# Mutating a minibinder against a FecR family protein

The target is a FecR family protein from *Pseudomonas*.

Target sequence: GRRRVELLRGAAALRVKRDALPFVVEAGEGRARVLGTEFEVRRGAGATRVTVLQGRVAVSAGTGAGAAEEVLGAGQQVGFADGKLGRPVAIDAAAALAWRQGWLSFYRRPLAEVLDELARYYPGRILLLDDALGRQPVSGSFRSDDPEAALKSLQAVLGYRQQILFGRLVVIR

Starting binder, our first reference: MTTIILDPDKEDLIIDIEILDDGILKISNEDGIVLKYLDYSKPETYIIKDPIDPDKQYKIEIKQ

Backbone model:
């Protein structure tokens, strides 16, 4: 019979071997139908994103018949929120899925979001004290096992002030 | 229809799933460590703990 995956929270990277039977992933109000693909579904705050690395994925939003559907190919990403499907965009999908190989990769992400992700790997705390700085877009790749190098690189590129107190509290302004 | 429900313990928890032939799922964490091969052809609930980080837990429920 048919196979369905329901993602209740978090993110799932899926590698689906080509098969005669369709495979469906549901996440919130969105659905992704696939046949022989590699892709990621990520549920965030109020929004869900689908990113395709390889193959084709049909993404739809909403609960009723006739819901809008978009077919994504490799290197494309779409988001949906409030039952509405956004416009597909071209991205570096390999960078977006690099976490599967111990990399944290970002494409035009607010610094505040990048720092929140890095904080998952940093043994101390990271405090961002400048809201405007937090909205600056960041693109780049960092090792998840060396968050201190990532913080150093971000400081070097963006030029902001960074203090490390007691060896474990990073204050950014 | 077989439904595979992925319910990671936390909102920021990431799970890697490879769908294999013959009804097998290969489950890995975000570091690429294989956590479990499980059979999704029959109803079952799996609670999988990360072998390195005890705060990471992955609930997978198979329904038919």
């Amino acid at each position: 019979g048919r196979r369905r995956v329901e993602l209740l929270r978090g993110a799932a990277a899926l590698r689906v071997k080509r098969d005669a039977l369709p495979f469906v992933v549901e996440a919130g109000e969105g659905r992704a139908r696939v046949l022989g693909t590699e892709f990621e579904v990520r549920r965030g705050a109020g929004a869900t994103r689908v990113t395709v690395l390889q193959g084709r994925v049909a993404v739809s939003a909403g609960t009723g018949a006739g819901a809008a559907e978009e077919v994504l190919g490799a290197g494309q990403q779409v988001g949906f929120a409030d039952g509405k499907l956004g416009r597909p965009v071209a991205i570096d999908a390999a960078a977006a899925l690099a976490w599967r190989q111990g990399w944290l990769s970002f494409y035009r992400r607010p610094l505040a979001e990048v720092l929140d992700e890095l904080a998952r790997y940093y043994p101390g705390r990271i405090l961002l004290l400048d809201d405007a700085l937090g909205r600056q877009p960041v693109s780049g790749s960092f090792r998840s096992d060396d968050p201190e190098a990532a913080l150093k690189s971000l400081q070097a590129v963006l030029g902001y002030r960074q203090q490390i107190l007691f060896g474990r509290l990073v204050v950014i302004r | 229809m077989t439904t595979i429900i992925l319910d990671p313990d936390k909102e920021d928890l990431i799970i890697d799933i490879e769908i294999l032939d013959d009804g097998i799922l290969k489950i890995s964490n975000e570091d690429g460590i294989v956590l479990k091969y499980l059979d999704y052809s029959k109803p079952e609930t799996y609670i999988i703990k990360d072998p390195i980080d005890p705060d990471k837990q992955y609930k997978i429920e198979i329904k038919q």

All structures and binding changes here come from computation, not experiment.

## 1. L6→R

Binder L6 rests against target V5 and L7 and makes backbone hydrogen bonds with E6 and L8. What does L6→R do?

The modelled interaction gets weaker, and the variant cannot be placed reliably. A charge probably suits these nonpolar neighbours poorly.

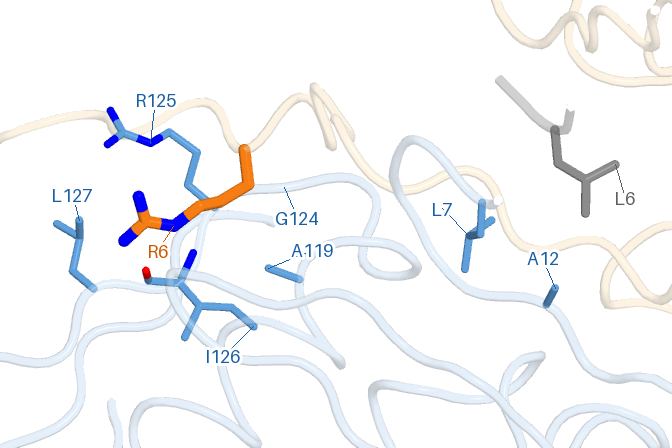
L6→R overlaid on the reference pose, with the old side chain gray, the new orange, and target residues including L7 and A12 blue. Each close-up shows one of several predicted models, with close polar atoms joined by dashes; the text goes by what most predictions agree on, which may be fewer bonds.

## 2. I15→G

Binder I15 touches target A12 and pairs its backbone with A11 and A13. How does I15→G fare?

It is predicted to bind worse, and its position is uncertain. Glycine likely sacrifices packing and loosens the strand.

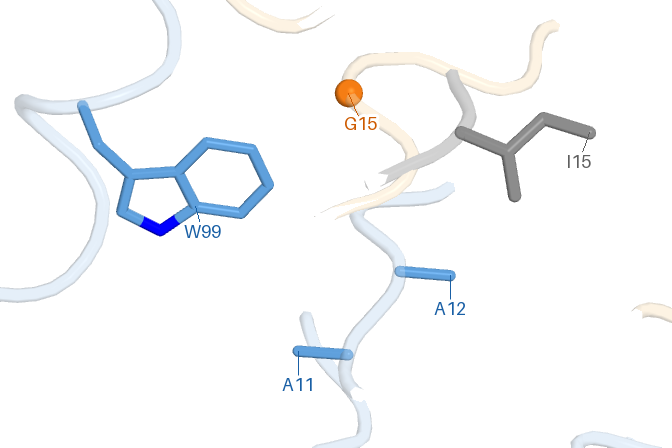
I15→G beside target A11, A12 and W99.

## 3. E18→Q

Binder E18 forms a salt bridge with target R15. What happens when E18→Q removes the charge?

Predicted binding hardly changes, so the reference stays. Q18 still lies against R15, suggesting the bridge adds little. Binder I19 loses contact with target V16.

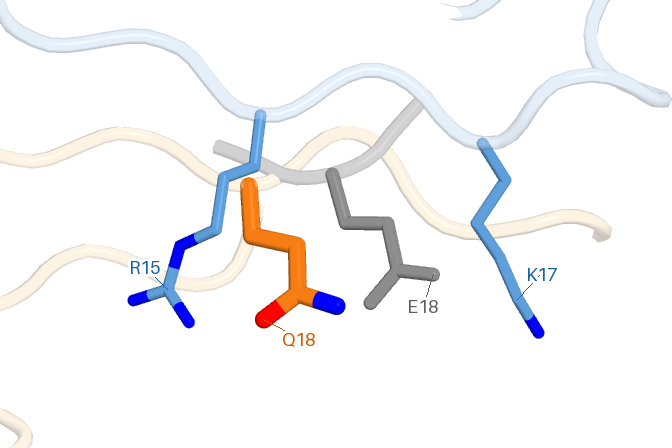
E18→Q beside target R15 and K17.

## 4. I14→M

On the binder's second strand, I14 contacts target A11 and W99. What comes of I14→M?

The mutation is predicted to stabilize the complex, and this variant becomes the reference. M14 keeps both contacts and adds target R120, perhaps through its longer reach, although binder I19 leaves target V16.

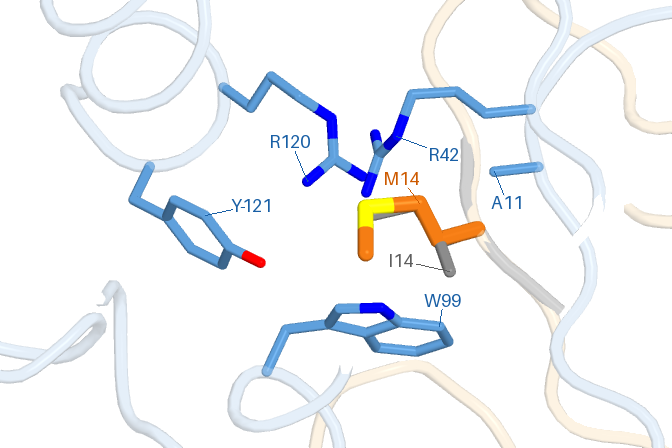
I14→M near target A11, W99 and R120.

## 5. T3→R/D7→P

Binder T3 grazes target R4 and E6, while binder D7 touches target L8 and salt-bridges R9. What follows from T3→R/D7→P?

The modelled interaction gets much weaker, with no dependable placement. Proline cannot form the salt bridge and may distort the strand, but either mutation could be responsible.

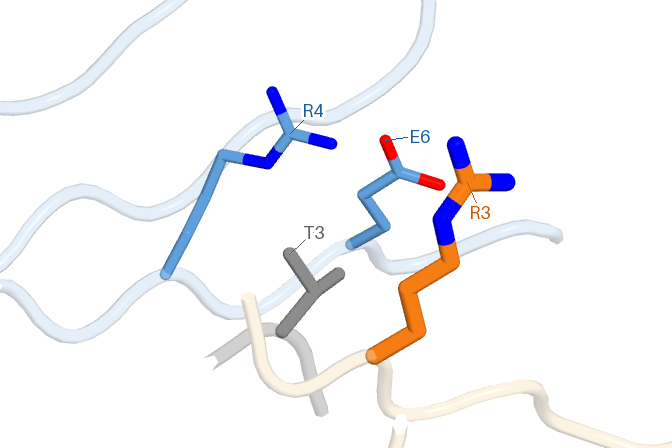
T3→R overlaid on the reference pose, beside target R4 and E6.

## 6. D7→E/M14→L

Binder D7 meets target L8 and R9, and binder M14 meets target A11, W99 and R120. How does D7→E/M14→L compare?

Predicted to bind far better, it becomes the reference. E7 keeps the salt bridge and adds packing against R9, while L14 trades R120 for target E40. Both may fit more snugly, though their contributions cannot be separated.

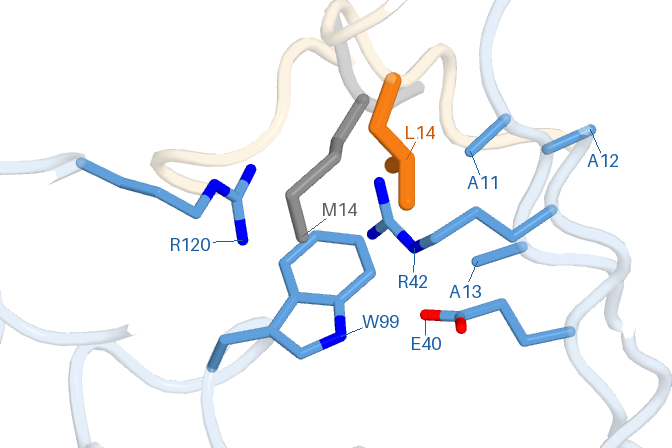
M14→L near target A11, E40, W99 and R120.

## 7. E11→Q

From a binder loop, E11 leans on target R9. What is the effect of E11→Q?

It is predicted to destabilize the complex greatly. Q11 only brushes R9, and binder E30 loses a salt bridge to target R120. Negative charge probably helps near R9, even without a direct bridge.

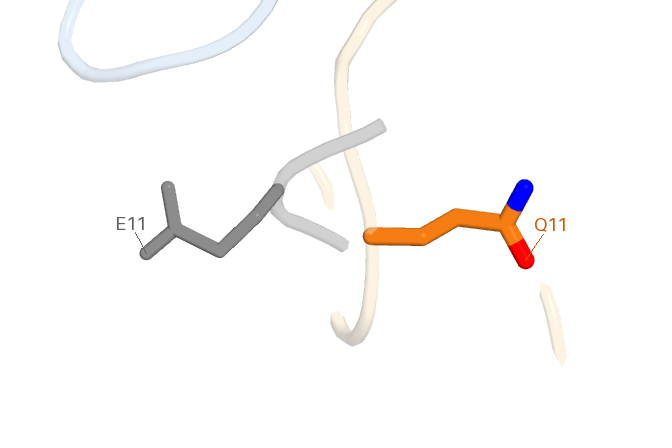
E11→Q, with the reference overlaid on the variant's pose and no target residue close enough to draw.

## 8. T2→V

The backbone of binder T2 hydrogen-bonds to target R2 and R4. What does the similarly sized T2→V bring?

The modelled interaction gets far weaker, and no clear arrangement emerges. Backbone contacts alone do not explain this, since valine could make them too.

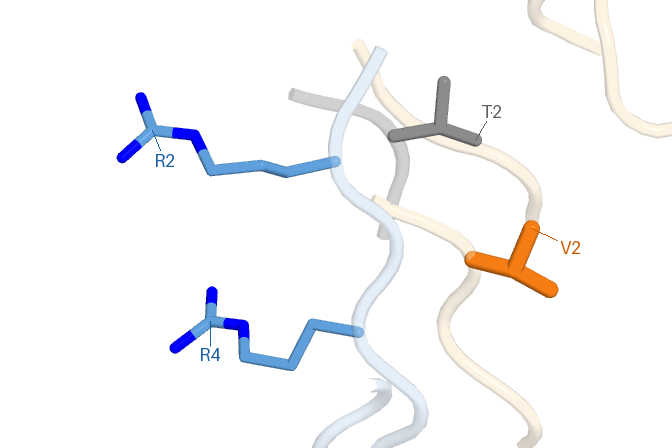
T2→V overlaid on the reference pose, beside target R2 and R4.

## 9. I17→V

Binder I17 pairs with the backbone of target A13 and R15. What if I17→V shortens it?

The variant is predicted to bind about equally well and is not kept. V17 retains the pairing and touches target L14, presumably because both branched side chains suit a strand.

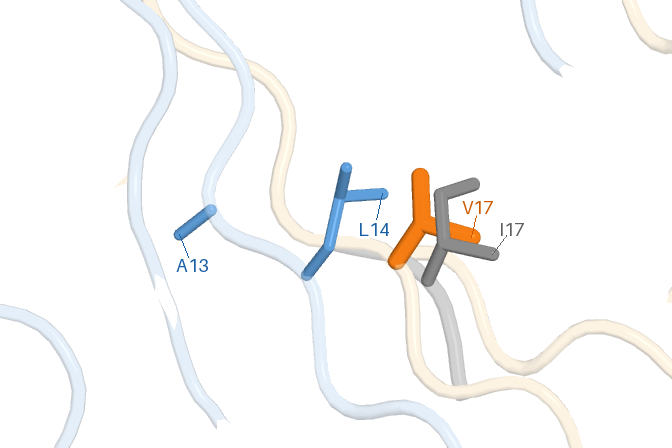
I17→V beside target A13 and L14.

## 10. I19→F

Binder I19 touches target F23 and bonds to the backbone of R15. Where does I19→F lead?

The modelled interaction gets stronger, making this the reference. F19 keeps those contacts and adds target R3 and V16. The ring probably fills the site more fully, outweighing the loss of binder L14 and E30 contacts with target W99 and of E30's bridge to target R120.

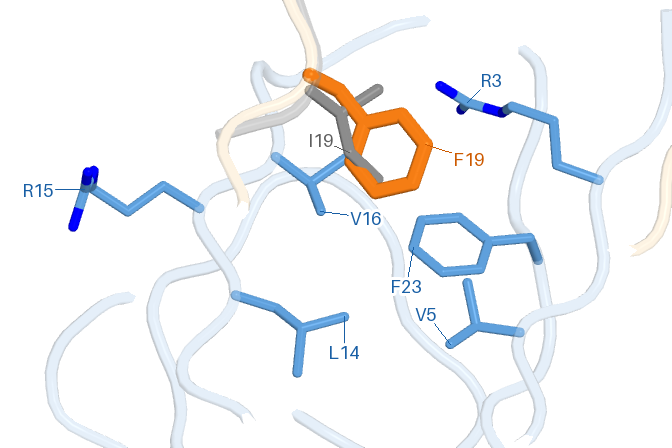
I19→F in the variant's pose, near target R3, V16 and F23.

## 11. E7→V/D31→F

Binder E7 touches target L8 and salt-bridges R9, while binder loop residue D31 skims target W103. How does E7→V/D31→F turn out?

It is predicted to bind much worse. F31 reaches target Y121, S144 and D145, but V7 keeps only L8, and binder D16 loses its bridge to target R100. The lost charge pairs may outweigh the added packing, though neither mutation is tested alone.

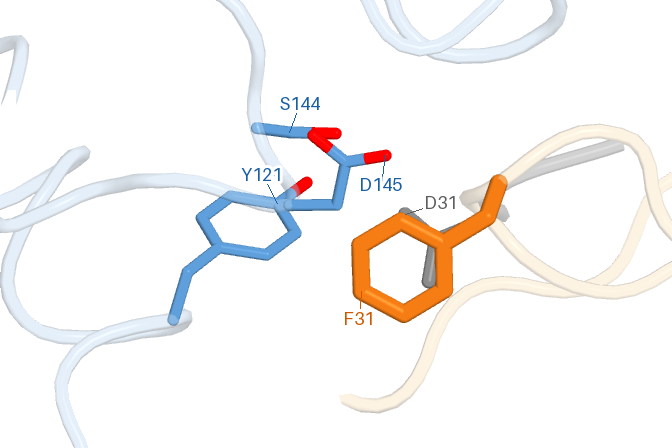
D31→F in the variant's pose, beside target Y121, S144 and D145.

## 12. E11→K/F19→I

Binder E11 contacts target R9, and binder F19 sits against target R3, V16 and F23. What results from E11→K/F19→I?

The pair is predicted to destabilize the complex severely. The binder shifts, K11 finds no lasting partner, and I19 loses R3. Both plausibly contribute: lysine may repel R9, and isoleucine undoes the gain of variant 10.

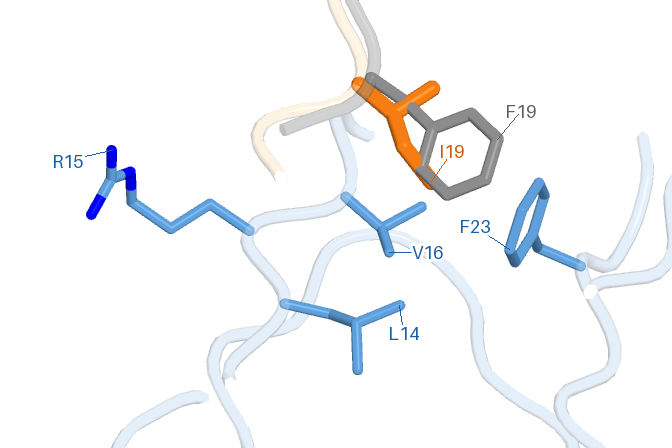
F19→I in the variant's pose, near target R15, V16 and F23.

## 13. K10→D

Binder K10 scarcely reaches target R9 and G10. Does reversing its charge with K10→D matter?

The modelled interaction is essentially unchanged, and the reference stands. D10 is just as peripheral, which may explain why either charge is tolerated.

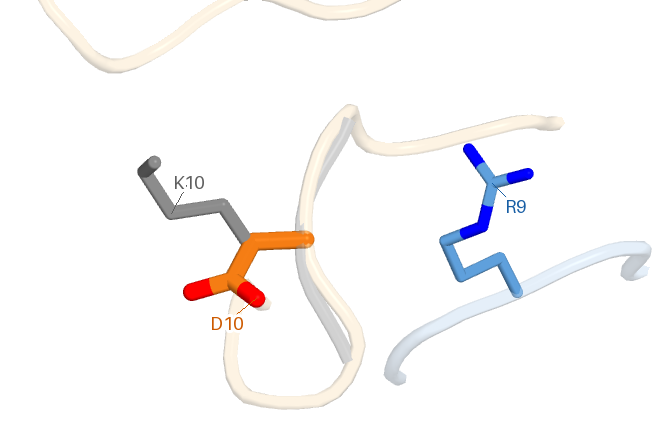
K10→D in the variant's pose, beside target R9.

## 14. F19→Y

The ring of binder F19 lies among target R3, V16 and F23. What happens when F19→Y adds a hydroxyl?

The variant is predicted to bind far worse, and its placement is unreliable. The polar group may be costly to bury beside V16 and F23.

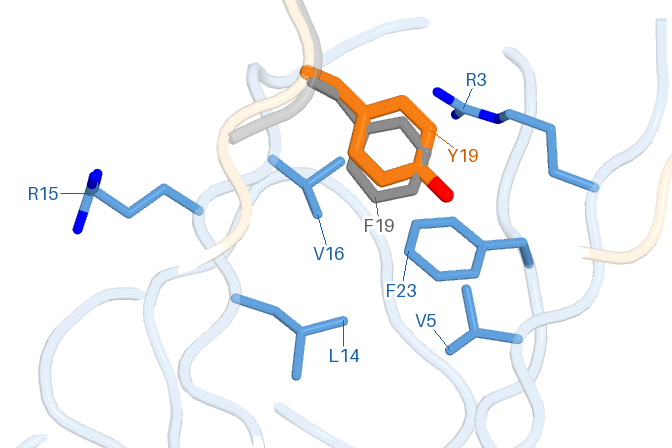
F19→Y overlaid on the reference pose, near target R3, V16 and F23.

## 15. I4→Y

Binder I4 contacts target V5 and pairs with the backbone of R4 and E6. How is I4→Y received?

The modelled interaction gets much weaker, leaving the binding geometry unresolved. Tyrosine may be too bulky or polar beside V5.

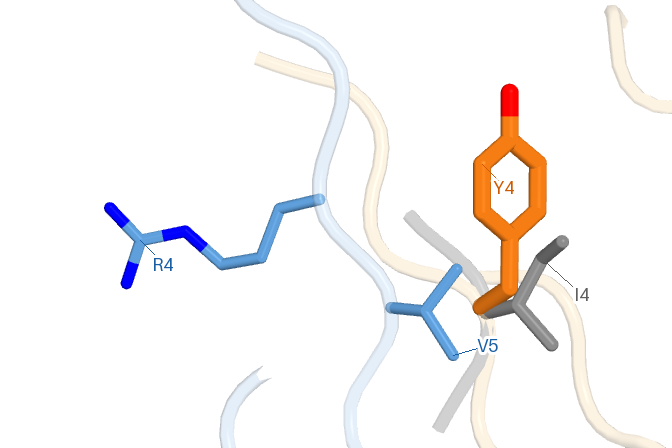
I4→Y beside target R4 and V5.

## 16. M1→T/F19→Y

Binder M1 lies against target R2 and R4, and binder F19 against target R3, V16 and F23. What does M1→T/F19→Y change?

It is predicted to destabilize the complex sharply. T1 loses R4, Y19 loses V16, and binder D16 no longer bridges to target R100. Given variant 14, tyrosine could account for this, so the role of T1 is unclear.

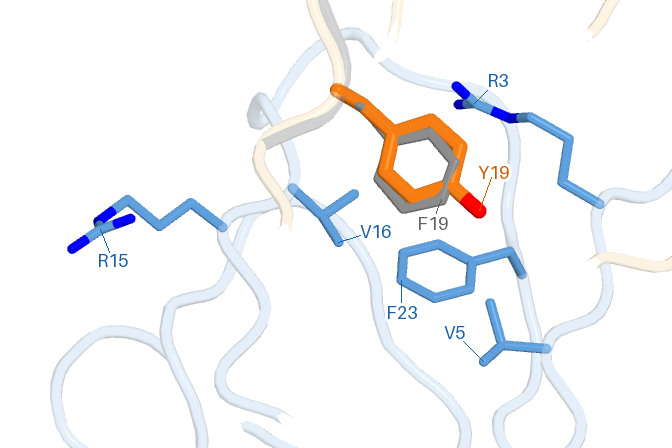
F19→Y in the variant's pose, near target R3, V16 and F23.

## 17. T3→K/L13→G

Binder T3 lightly touches target R4, and binder L13 bonds to the backbone of target A11. What should we expect from T3→K/L13→G?

This variant is predicted to bind much worse. K3 gains a salt bridge to target E6 and G13 keeps its backbone bond, but binder L14 exchanges target A13 and E40 for W99. Glycine may loosen the strand, though its effect is not isolated.

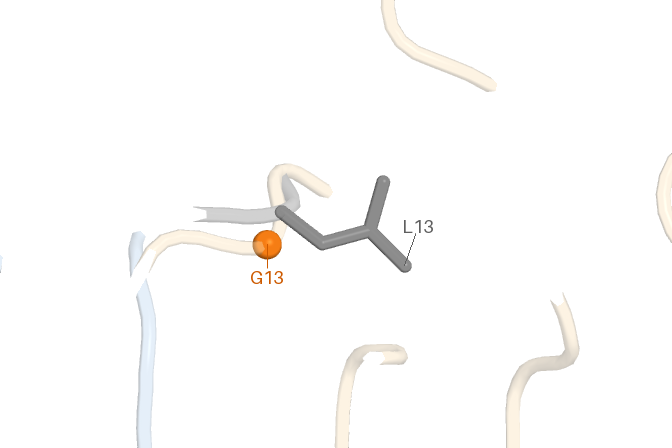
L13→G, with the reference overlaid on the variant's pose and no target residue close enough to draw.

## What the predictions favor

The best design is variant 10, which carries D7→E/I14→L/I19→F and is predicted to bind far better than the start, with a confidently modelled interface.

Final sequence: MTTIILEPDKEDLLIDIEFLDDGILKISNEDGIVLKYLDYSKPETYIIKDPIDPDKQYKIEIKQ

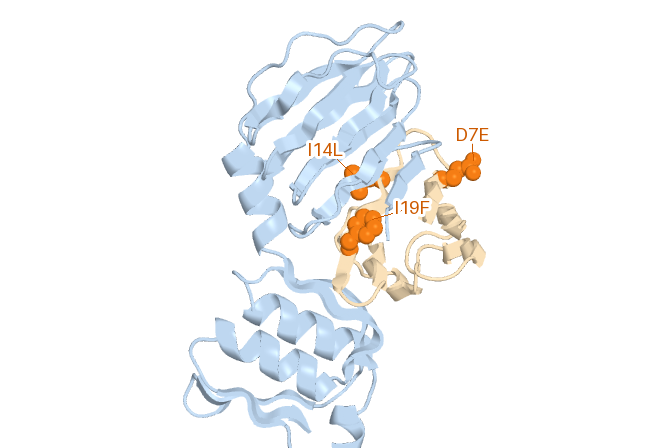
The final complex, with the target pale blue, the binder pale orange and the mutated side chains as orange spheres.

The predictions favor two binder strands that pair with the target's backbone. Binder positions 2, 4 and 6 run along target R2 to L8, and positions 13, 15, 17 and 19 along target A11 to R15. On the binder, they favor threonine at 2, aliphatic side chains at 4, 6, 15 and 17, and phenylalanine at 19. Leucine at 14 does well together with glutamate at 7.

Glutamates at binder positions 7 and 11 appear to suit target R9, whereas charge at binder positions 10 and 18 seems to matter little. In the binder, the models argue against glycine or proline in the pairing strands, arginine at 6, tyrosine at 4 or 19, and losing the negative charge at 11.